Changing a nanobody one side chain at a time against a MalT-like TPR protein

The starting design was a nanobody (VHH) of 119 residues, modelled against a bacterial MalT-like TPR region domain-containing protein. It sat across several target helices and an adjoining loop, making contact chiefly through its binding loops CDR2 and CDR3. All structures and binding effects described here came from computation, not measurement.

Target sequence, possibly one domain of the protein: MGLLDVALDRLTLGRAYLQQGNFSEASQWLNQAVNDLYKEGSQDDLPRGLLARAALLRDIRNPNRDFARARQDLQEVYDIAEPSGMRLHLTDYHLEMARLLLAEREDSVGSFSGNGMHTIQEHAAQAAKLIEETGYKRRLPELQELQHKISAIAANDTGLNTQC

Starting nanobody sequence: QVQLAETGGGLVQPGGARTLSCAASESLKSMSVMGWYRQAPGKPRELVAEIGRFGKILYGDSLKGRFTISRDNAANTVNLQMNNLAPEDTALYYCNAETMTIAGFENYWGQGTQVTVSS

Co-folded model of the target and the binder:
């Protein structure tokens, strides 16, 4: 079994544990998967590992959540995917950036930017544009859920009249 | 530290036009949002226009249609084209930039440039 196959198996396990809310096991497997993807050197697959680890690190329920490290992983996804035109990875990047910023807003006490909603809305709009252009309809339910969360926040913010 | 320098202010006739420019000390690609705010004497500071890293624009409610914001990556500037100026547009215009760092968002402000629309 090659290093890439091992990395992808570990990624699958880590994502399954994350979906179950088992953050300890998810962290173990996702860190190993990302390390193996670095060693293997695949630019096509490394973003998958980084995206999954960012989702772990931004999960509000995770006692070891780390928004700064999630942001570092997502920046690396962008740096790989944007110059290479990897539009499916860019779609997932924008979705996870919006989720990270929403989680950061939810977890923050007074430190989140007042203009952070513009940034969240922009990432959602970029994801929507990319889904339409590429036909990546598998992500439509996730986009719609994100859009509903953004709309709910806008409805709760009294006196702020912003365009979405 | 991001430093912002506004230019383009001054005295203008009613109905006139003016372009404000904001030069940033760091690449615009590192800014999550950049924009223009204004403050007239005795009034709170208000949003004029802002533009996101990927081009999403938001205008202040009363300014839509007369003002246009754009980014110029080659010049490393954010520009505000103001048309059909009226005396009520008289204000100190501020450039604002928001960066997203590892530690979170940080905001930077320029010192402002005065636009005065003569009666």
């Amino acid at each position: 079994m090659g290093l890439l196959d091992v990395a992808l198996d570990r990624l699958t396990l880590g994502r399954a544990y994350l979906q179950q809310g088992n953050f300890s096991e998810a962290s173990q497997w996702l860190n190993q998967a990302v390390n193996d993807l670095y060693k293997e050197g695949s630019q096509d697959d490394l973003p998958r590992g980084l995206l999954a680890r960012a989702a772990l690190l931004r999960d509000i329920r995770n006692p070891n959540r780390d928004f700064a490290r999630a942001r570092q992983d997502l920046q690396e996804v962008y740096d790989i995917a944007e110059p290479s035109g990897m539009r499916l990875h860019l779609t997932d990047y924008h979705l996870e950036m919006a989720r990270l910023l929403l989680a950061e807003r939810e977890d923050s006490v007074g430190s989140f930017s007042g203009n952070g909603m513009h940034t969240i809305q922009e990432h959602a709009a970029q994801a929507a544009k990319l889904i339409e252009e590429t036909g990546y309809k598998r992500r439509l339910p996730e986009l719609q859920e994100l859009q509903h969360k953004i709309s709910a926040i806008a409805a709760n913010d009294t006196g702020l009249n912003t365009q979405c | 530290q991001v430093q912002l320098a506004e230019t383009g202010g001054g005295l203008v006739q009613p109905g006139g036009a003016r372009t404000l420019s904001c030069a940033a000390s760091e690449s615009l690609k590192s800014m999550s949002v950049m924009g223009w705010y204004r403050q007239a004497p005795g009034k709170p500071r208000e949003l004029v226009a802002e533009i996101g890293r990927f081009g999403k624009i938001l205008y202040g409610d009363s300014l839509k249609g007369r003002f246009t914001i754009s980014r110029d990556n080659a010049a490393n500037t954010v520009n505000l084209q103001m048309n059909n100026l009226a005396p009520e547009d008289t204000a100190l215009y501020y450039c604002n930039a928001e960066t997203m760092t590892i530690a979170g968002f940080e905001n930077y402000w320029g010192q402002g440039t005065q636009v005065t629309v003569s009666s």

Residues are numbered sequentially along each chain, not by an antibody convention. In CDR2, the backbone from Arg53 to Lys56 formed hydrogen bonds with target Glu122, and Phe54 lay against the target helices. Nanobody residues Val33, Glu50, Lys56 and Leu58 gathered around target His118, while framework Tyr37 hydrogen-bonded to target Asn115. In CDR3, Glu98 and the backbone of Thr101 made hydrogen bonds to target Ser113 and Arg71 respectively, and Met100, Ile102 and Phe105 supplied nonpolar contacts. Each variant was compared with the working design, meaning the best design up to that point.

The first variant had leucine in place of Phe54, in CDR2. The bottom line was far poorer predicted binding. The phenylalanine had rested against target Tyr78, His94, Glu122 and Gln126, with its backbone hydrogen-bonded to Glu122. With leucine, the nanobody could not be placed reliably on the target. Leucine is also hydrophobic, but it is smaller and branched, which suggested that the site needed the broad, flat face of a ring.

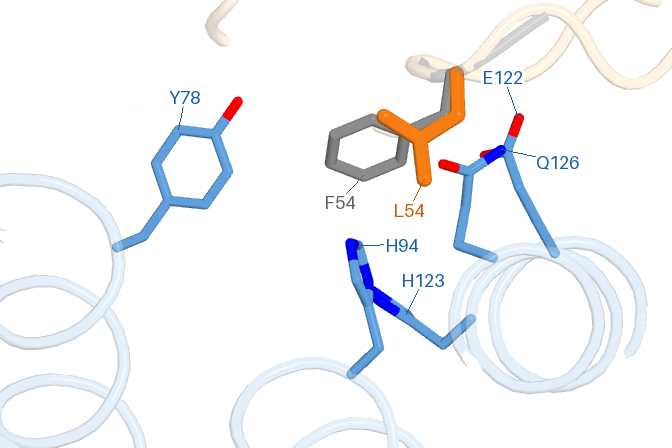
Leucine (orange) in place of Phe54 (gray), laid onto the earlier design's pose, with target Tyr78, His94, Glu122, His123 and Gln126 in blue. Here and below, any dashes link polar atoms that lie close in one sampled model; the text counts only contacts that most of the models share.

The verdict on arginine in place of Gly52, also in CDR2, was greatly reduced binding in the prediction. The glycine had only brushed target His118 and Glu122, and the variant had no dependable binding arrangement. Because this position directly precedes the backbone segment that held Glu122, a long side chain may have crowded that segment, outweighing any attraction between arginine and the target glutamate.

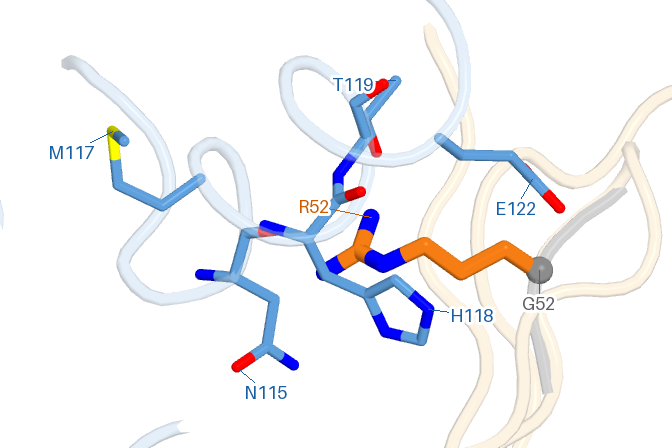
Arginine in place of Gly52, laid onto the earlier design's pose, with target Asn115, His118, Thr119 and Glu122.

The variant with tyrosine in place of Glu50 was predicted to bind the target far worse. This CDR2 glutamate had both lain against target His118 and hydrogen-bonded to it, whereas the tyrosine variant gave no trustworthy pose. A carboxylate is a good partner for a histidine ring, and the bulky, neutral phenol probably could not reproduce that pairing.

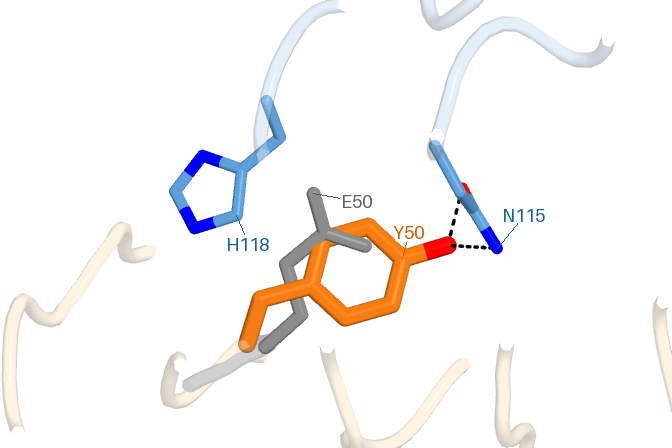
Tyrosine in place of Glu50, with target Asn115 and His118.

When valine was introduced in place of Phe105, in CDR3, computed binding weakened. The ring had spanned target Leu101 and Thr119 in the helices and Phe112, Ser113 and Gly116 in the loop. The variant's placement was too uncertain to assign new contacts, but valine was probably too short to bridge that surface. The starting sequence remained the working design.

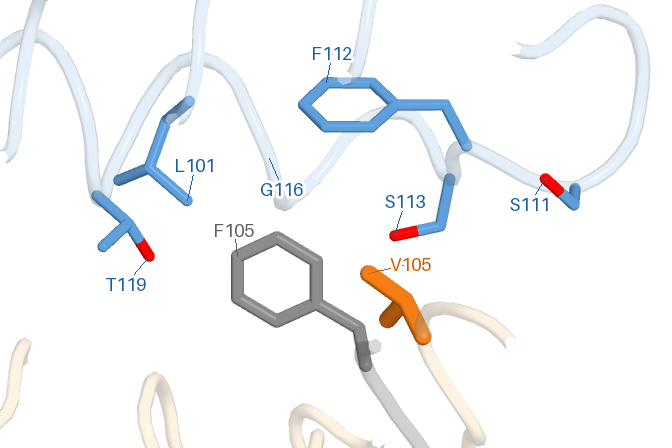
Valine in place of Phe105, with target Leu101, Phe112, Ser113, Gly116 and Thr119.

For alanine in place of Ser32, in CDR1, the upshot was improved predicted binding. Both residues made only glancing contact with target Thr119 and Glu122, and nanobody Phe105 lost its packing against Thr119 in this model. Removing a hydroxyl can help where it lacks a good hydrogen-bond partner, but the contacts did not explain the gain. Ala32 was carried into the working design.

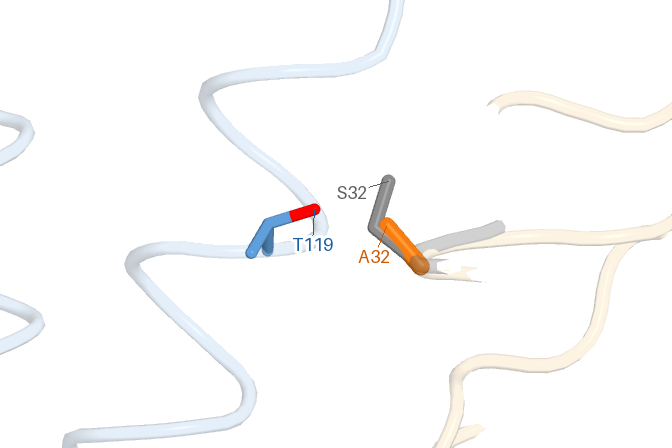
Alanine in place of Ser32, with target Thr119.

On glutamine in place of Gly52, the computed verdict was sharply reduced binding. Where glycine had sat lightly beside target His118 and Glu122, no convincing complex emerged. Glutamine is neutral and shorter than arginine, so positive charge alone seemed unlikely to be the difficulty at this position.

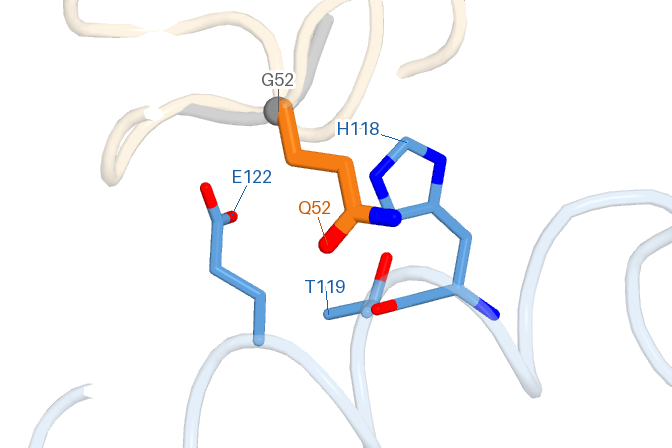
Glutamine in place of Gly52, laid onto the earlier design's pose, with target His118, Thr119 and Glu122.

The variant carrying valine in place of Glu50 bound far worse in the model. It had no reliable pose, and a valine side chain cannot make the hydrogen bond that glutamate had made to target His118. Since a small nonpolar residue and a large aromatic one had both fared badly, the likely requirement was a well-placed polar partner for the histidine.

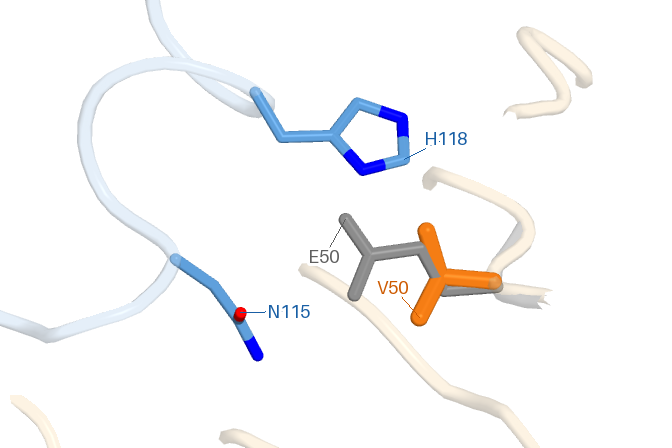
Valine in place of Glu50, laid onto the earlier design's pose, with target Asn115 and His118.

When leucine was put in place of Lys56, in CDR2, predicted binding improved. Like the lysine, it made backbone hydrogen bonds to target His118 and Glu122 and lay against His118, Gln121 and Glu122. The unchanged contacts left the cause open. Plausibly, leucine offered similar hydrocarbon surface with less flexibility and no charged group to keep solvated. Leu56 joined Ala32 in the working design.

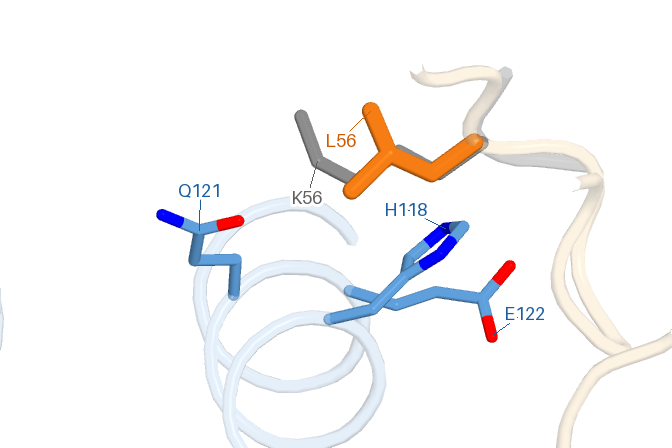
Leucine in place of Lys56, with target His118, Gln121 and Glu122.

The bottom line on alanine in place of Gly52 was much poorer modelled binding. Adding just a methyl group where glycine had grazed target His118 and Glu122 left the nanobody without a credible placement. Taken with arginine and glutamine, this suggested either that there was no room for a side chain or that the loop needed a backbone conformation favored by glycine. A residue can thus matter greatly while making little contact itself.

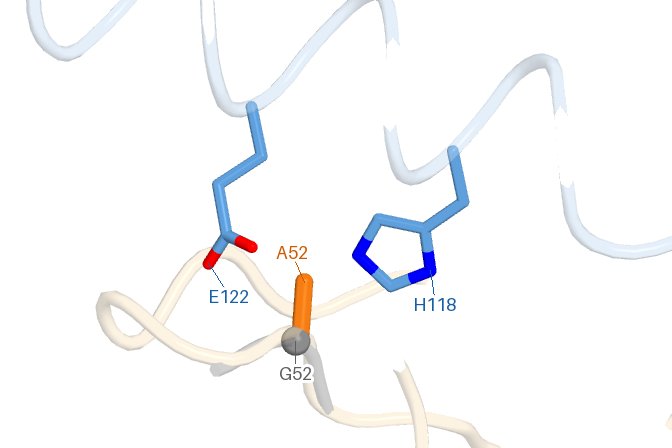
Alanine in place of Gly52, laid onto the earlier design's pose, with target His118 and Glu122.

The verdict on tyrosine in place of Phe54 was reduced predicted binding. Tyrosine kept the backbone hydrogen bond to target Glu122 and the packing against His94, Glu122 and Gln126, but lost the contact with target Tyr78. The ring apparently preserved much of the fit that leucine had lost, while the added hydroxyl may have shifted it or been costly to bury.

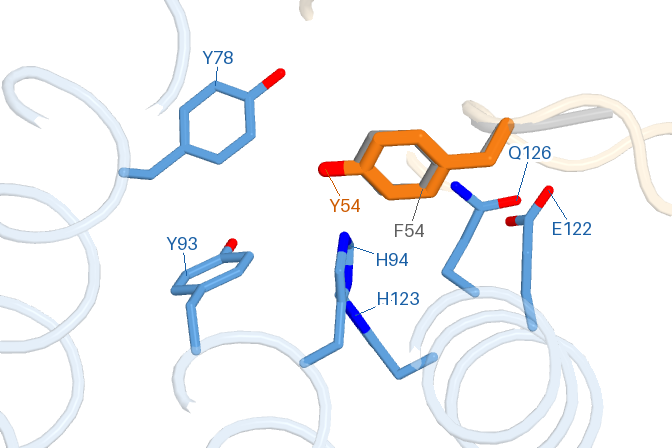
Tyrosine in place of Phe54, with target Tyr78, Tyr93, His94, Glu122 and Gln126.

The variant with leucine in place of Met100, in CDR3, was computed to bind the target better. In the working design, methionine had touched target Arg71, Met97 and Leu101, and leucine retained only Arg71 and Leu101. The gain therefore did not come from reaching more of the target. Leucine may have fitted more snugly or given up less freedom of motion on binding. The working design now carried Ala32, Leu56 and Leu100.

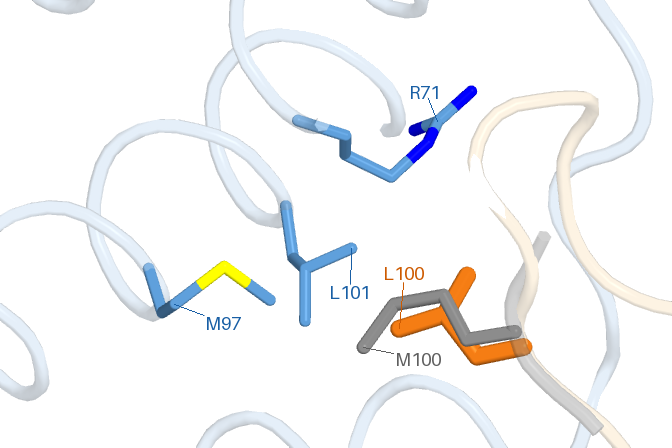
Leucine in place of Met100, with target Arg71, Met97 and Leu101.

When glutamine was introduced in place of Glu106, expected binding stayed about the same. Neither residue made lasting contact with the target from this CDR3 position, so removing the negative charge presumably had little to affect. The working design kept Glu106.

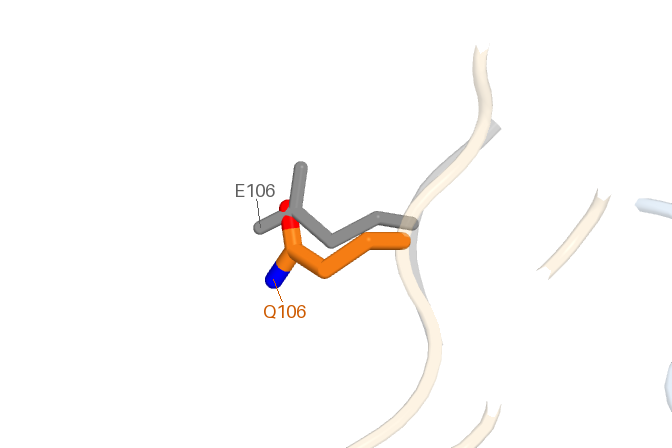
Glutamine in place of Glu106, with no target residue near enough to be drawn.

For serine in place of Leu100, the result was poorer predicted binding. Serine formed a hydrogen bond to target Arg71 but gave up leucine's packing against Arg71 and Leu101, and the backbone of nanobody Ile102 lost its own hydrogen bond to Arg71. The new polar contact apparently did not repay the loss of nonpolar surface and the disturbance farther along the loop.

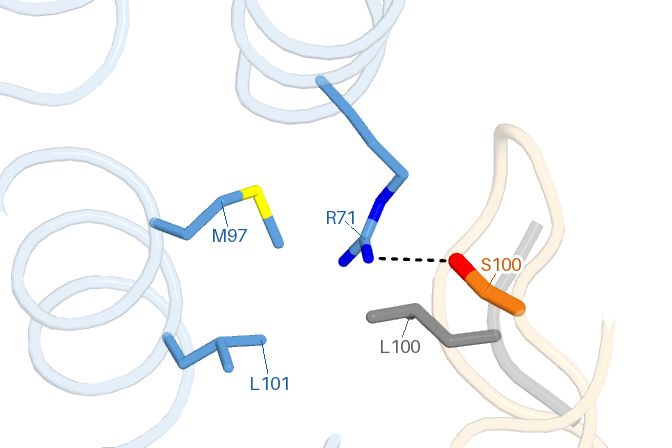
Serine in place of Leu100, with target Arg71, Met97 and Leu101.

The modelled verdict on leucine in place of Phe105 was reduced binding. In the working design, the ring touched target Leu101, Phe112, Ser113, Gly116 and, once again, Thr119. Leucine held only the hydrophobic partners, Leu101 and Phe112. As with valine, nonpolar character seemed insufficient without the reach of the ring.

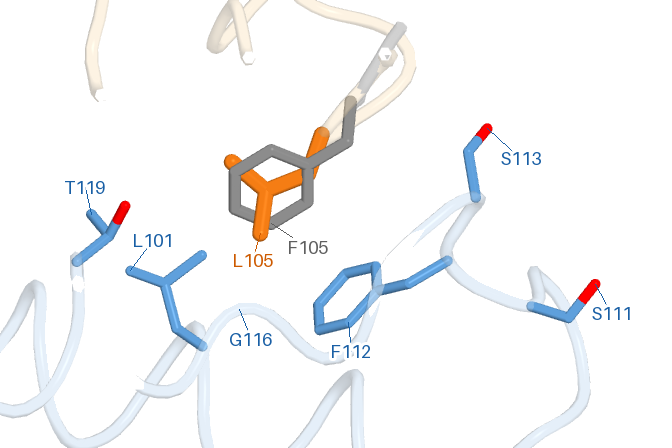
Leucine in place of Phe105, with target Leu101, Phe112, Ser113, Gly116 and Thr119.

The variant with histidine in place of Phe105 was predicted to bind far worse. Of the phenylalanine's target partners, only Phe112 remained. Histidine is flat and aromatic but smaller and much more polar, which probably suited the surface around target Leu101 poorly. The changes at this position together suggested a need for both size and hydrophobicity.

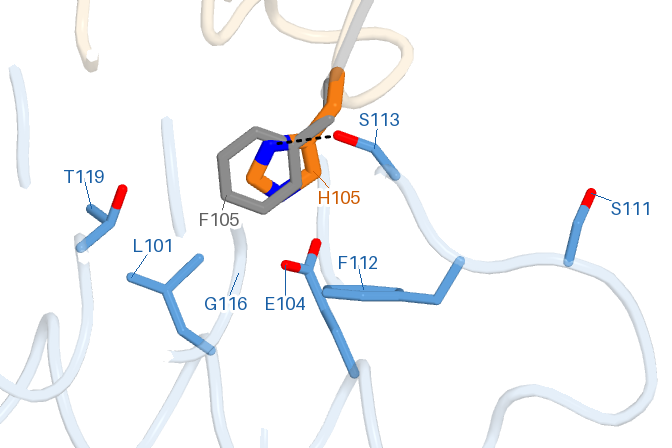
Histidine in place of Phe105, with target Leu101, Glu104, Phe112, Ser113, Gly116 and Thr119.

When serine was put back in place of Ala32, computed binding was essentially unchanged. Either residue only skimmed target Thr119 and Glu122. The earlier advantage of alanine may have depended on the rest of the sequence, or partly reflected variation between predictions, and the contacts did not settle which. Ala32 stayed, although its contribution was now uncertain.

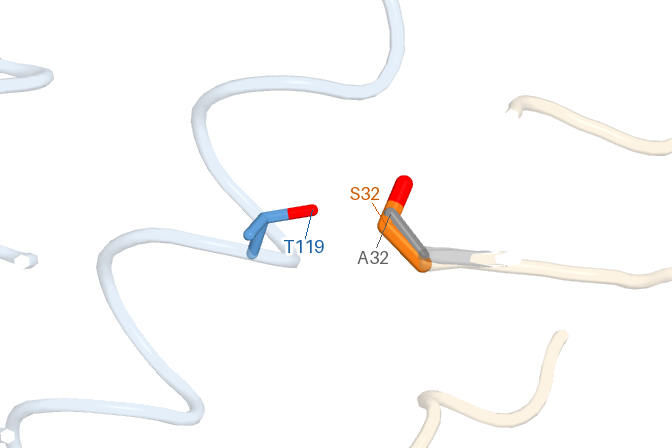
Serine in place of Ala32, with target Thr119.

Leucine in place of Phe54 was tried again, now alongside Ala32, Leu56 and Leu100. The bottom line was far poorer predicted binding. This time the contacts could be read: leucine kept the backbone hydrogen bond and packing with target Glu122, but lost Tyr78, His94 and Gln126. This supported the inference that the ring was needed to reach across the site, even after gains elsewhere.

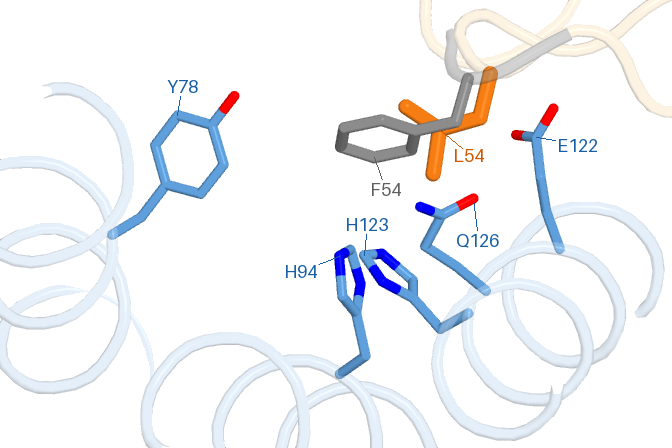
Leucine in place of Phe54, with target Tyr78, His94, Glu122, His123 and Gln126.

The verdict on tyrosine in place of Leu56 was reduced binding in the model. Tyrosine preserved the backbone hydrogen bonds to target His118 and Glu122, still lay against His118, Gln121 and Glu122, and also reached target Ala125. The contacts alone did not account for the decline, though the larger, more rigid side chain may have fitted less comfortably. Leu56 was retained.

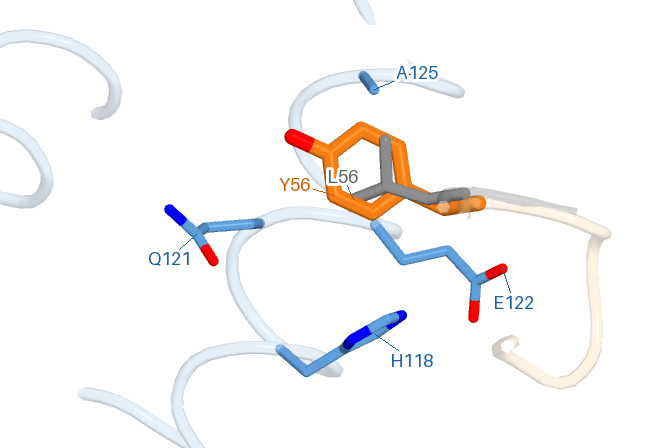
Tyrosine in place of Leu56, with target His118, Gln121, Glu122 and Ala125.

The best design overall had alanine in place of Ser32, leucine in place of Lys56 and leucine in place of Met100. It was predicted to bind far better than the starting design, and its interface was modelled with confidence.

Final nanobody sequence: QVQLAETGGGLVQPGGARTLSCAASESLKSMAVMGWYRQAPGKPRELVAEIGRFGLILYGDSLKGRFTISRDNAANTVNLQMNNLAPEDTALYYCNAETLTIAGFENYWGQGTQVTVSS

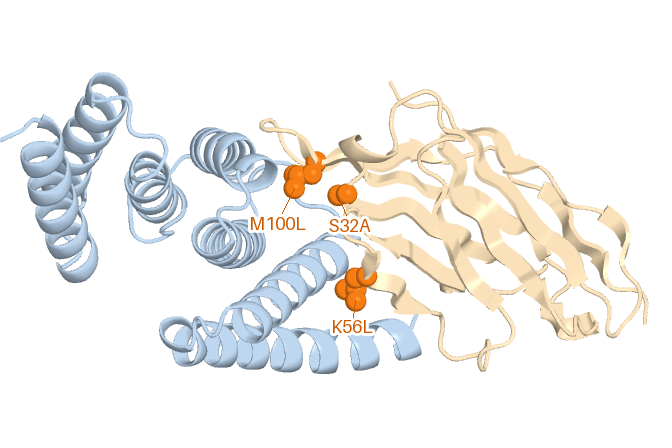
The whole final complex, with the target in pale blue, the nanobody in pale orange and the changed side chains Ala32, Leu56 and Leu100 as orange spheres.

Against this target, the predictions favored a binder whose CDR2 fitted closely around target His118 and Glu122. That meant glutamate at binder position 50 to partner the histidine, glycine at 52, and a backbone from 53 to 56 able to hydrogen-bond to the target glutamate. They also favored phenylalanine at binder position 54, against target Tyr78 and His94, and at 105, spanning target Leu101 and the loop around Phe112. Leucine was the best side chain tried at binder positions 56 and 100, whereas the preference for alanine at 32 was doubtful and the charge at 106 mattered little. Hydrogen bonds from binder Tyr37 and Asn96 to target Asn115, from binder Glu98 to target Ser113, and from the CDR3 backbone to target Arg71 also featured in the final interface, though no variant tested them directly.

The predictions argued against adding a side chain at binder position 52, removing the carboxylate at 50, exchanging either phenylalanine for something smaller or more polar, and placing tyrosine at 56 or serine at 100. They favored keeping the central contacts intact and refining the positions beside them with compact hydrophobic side chains.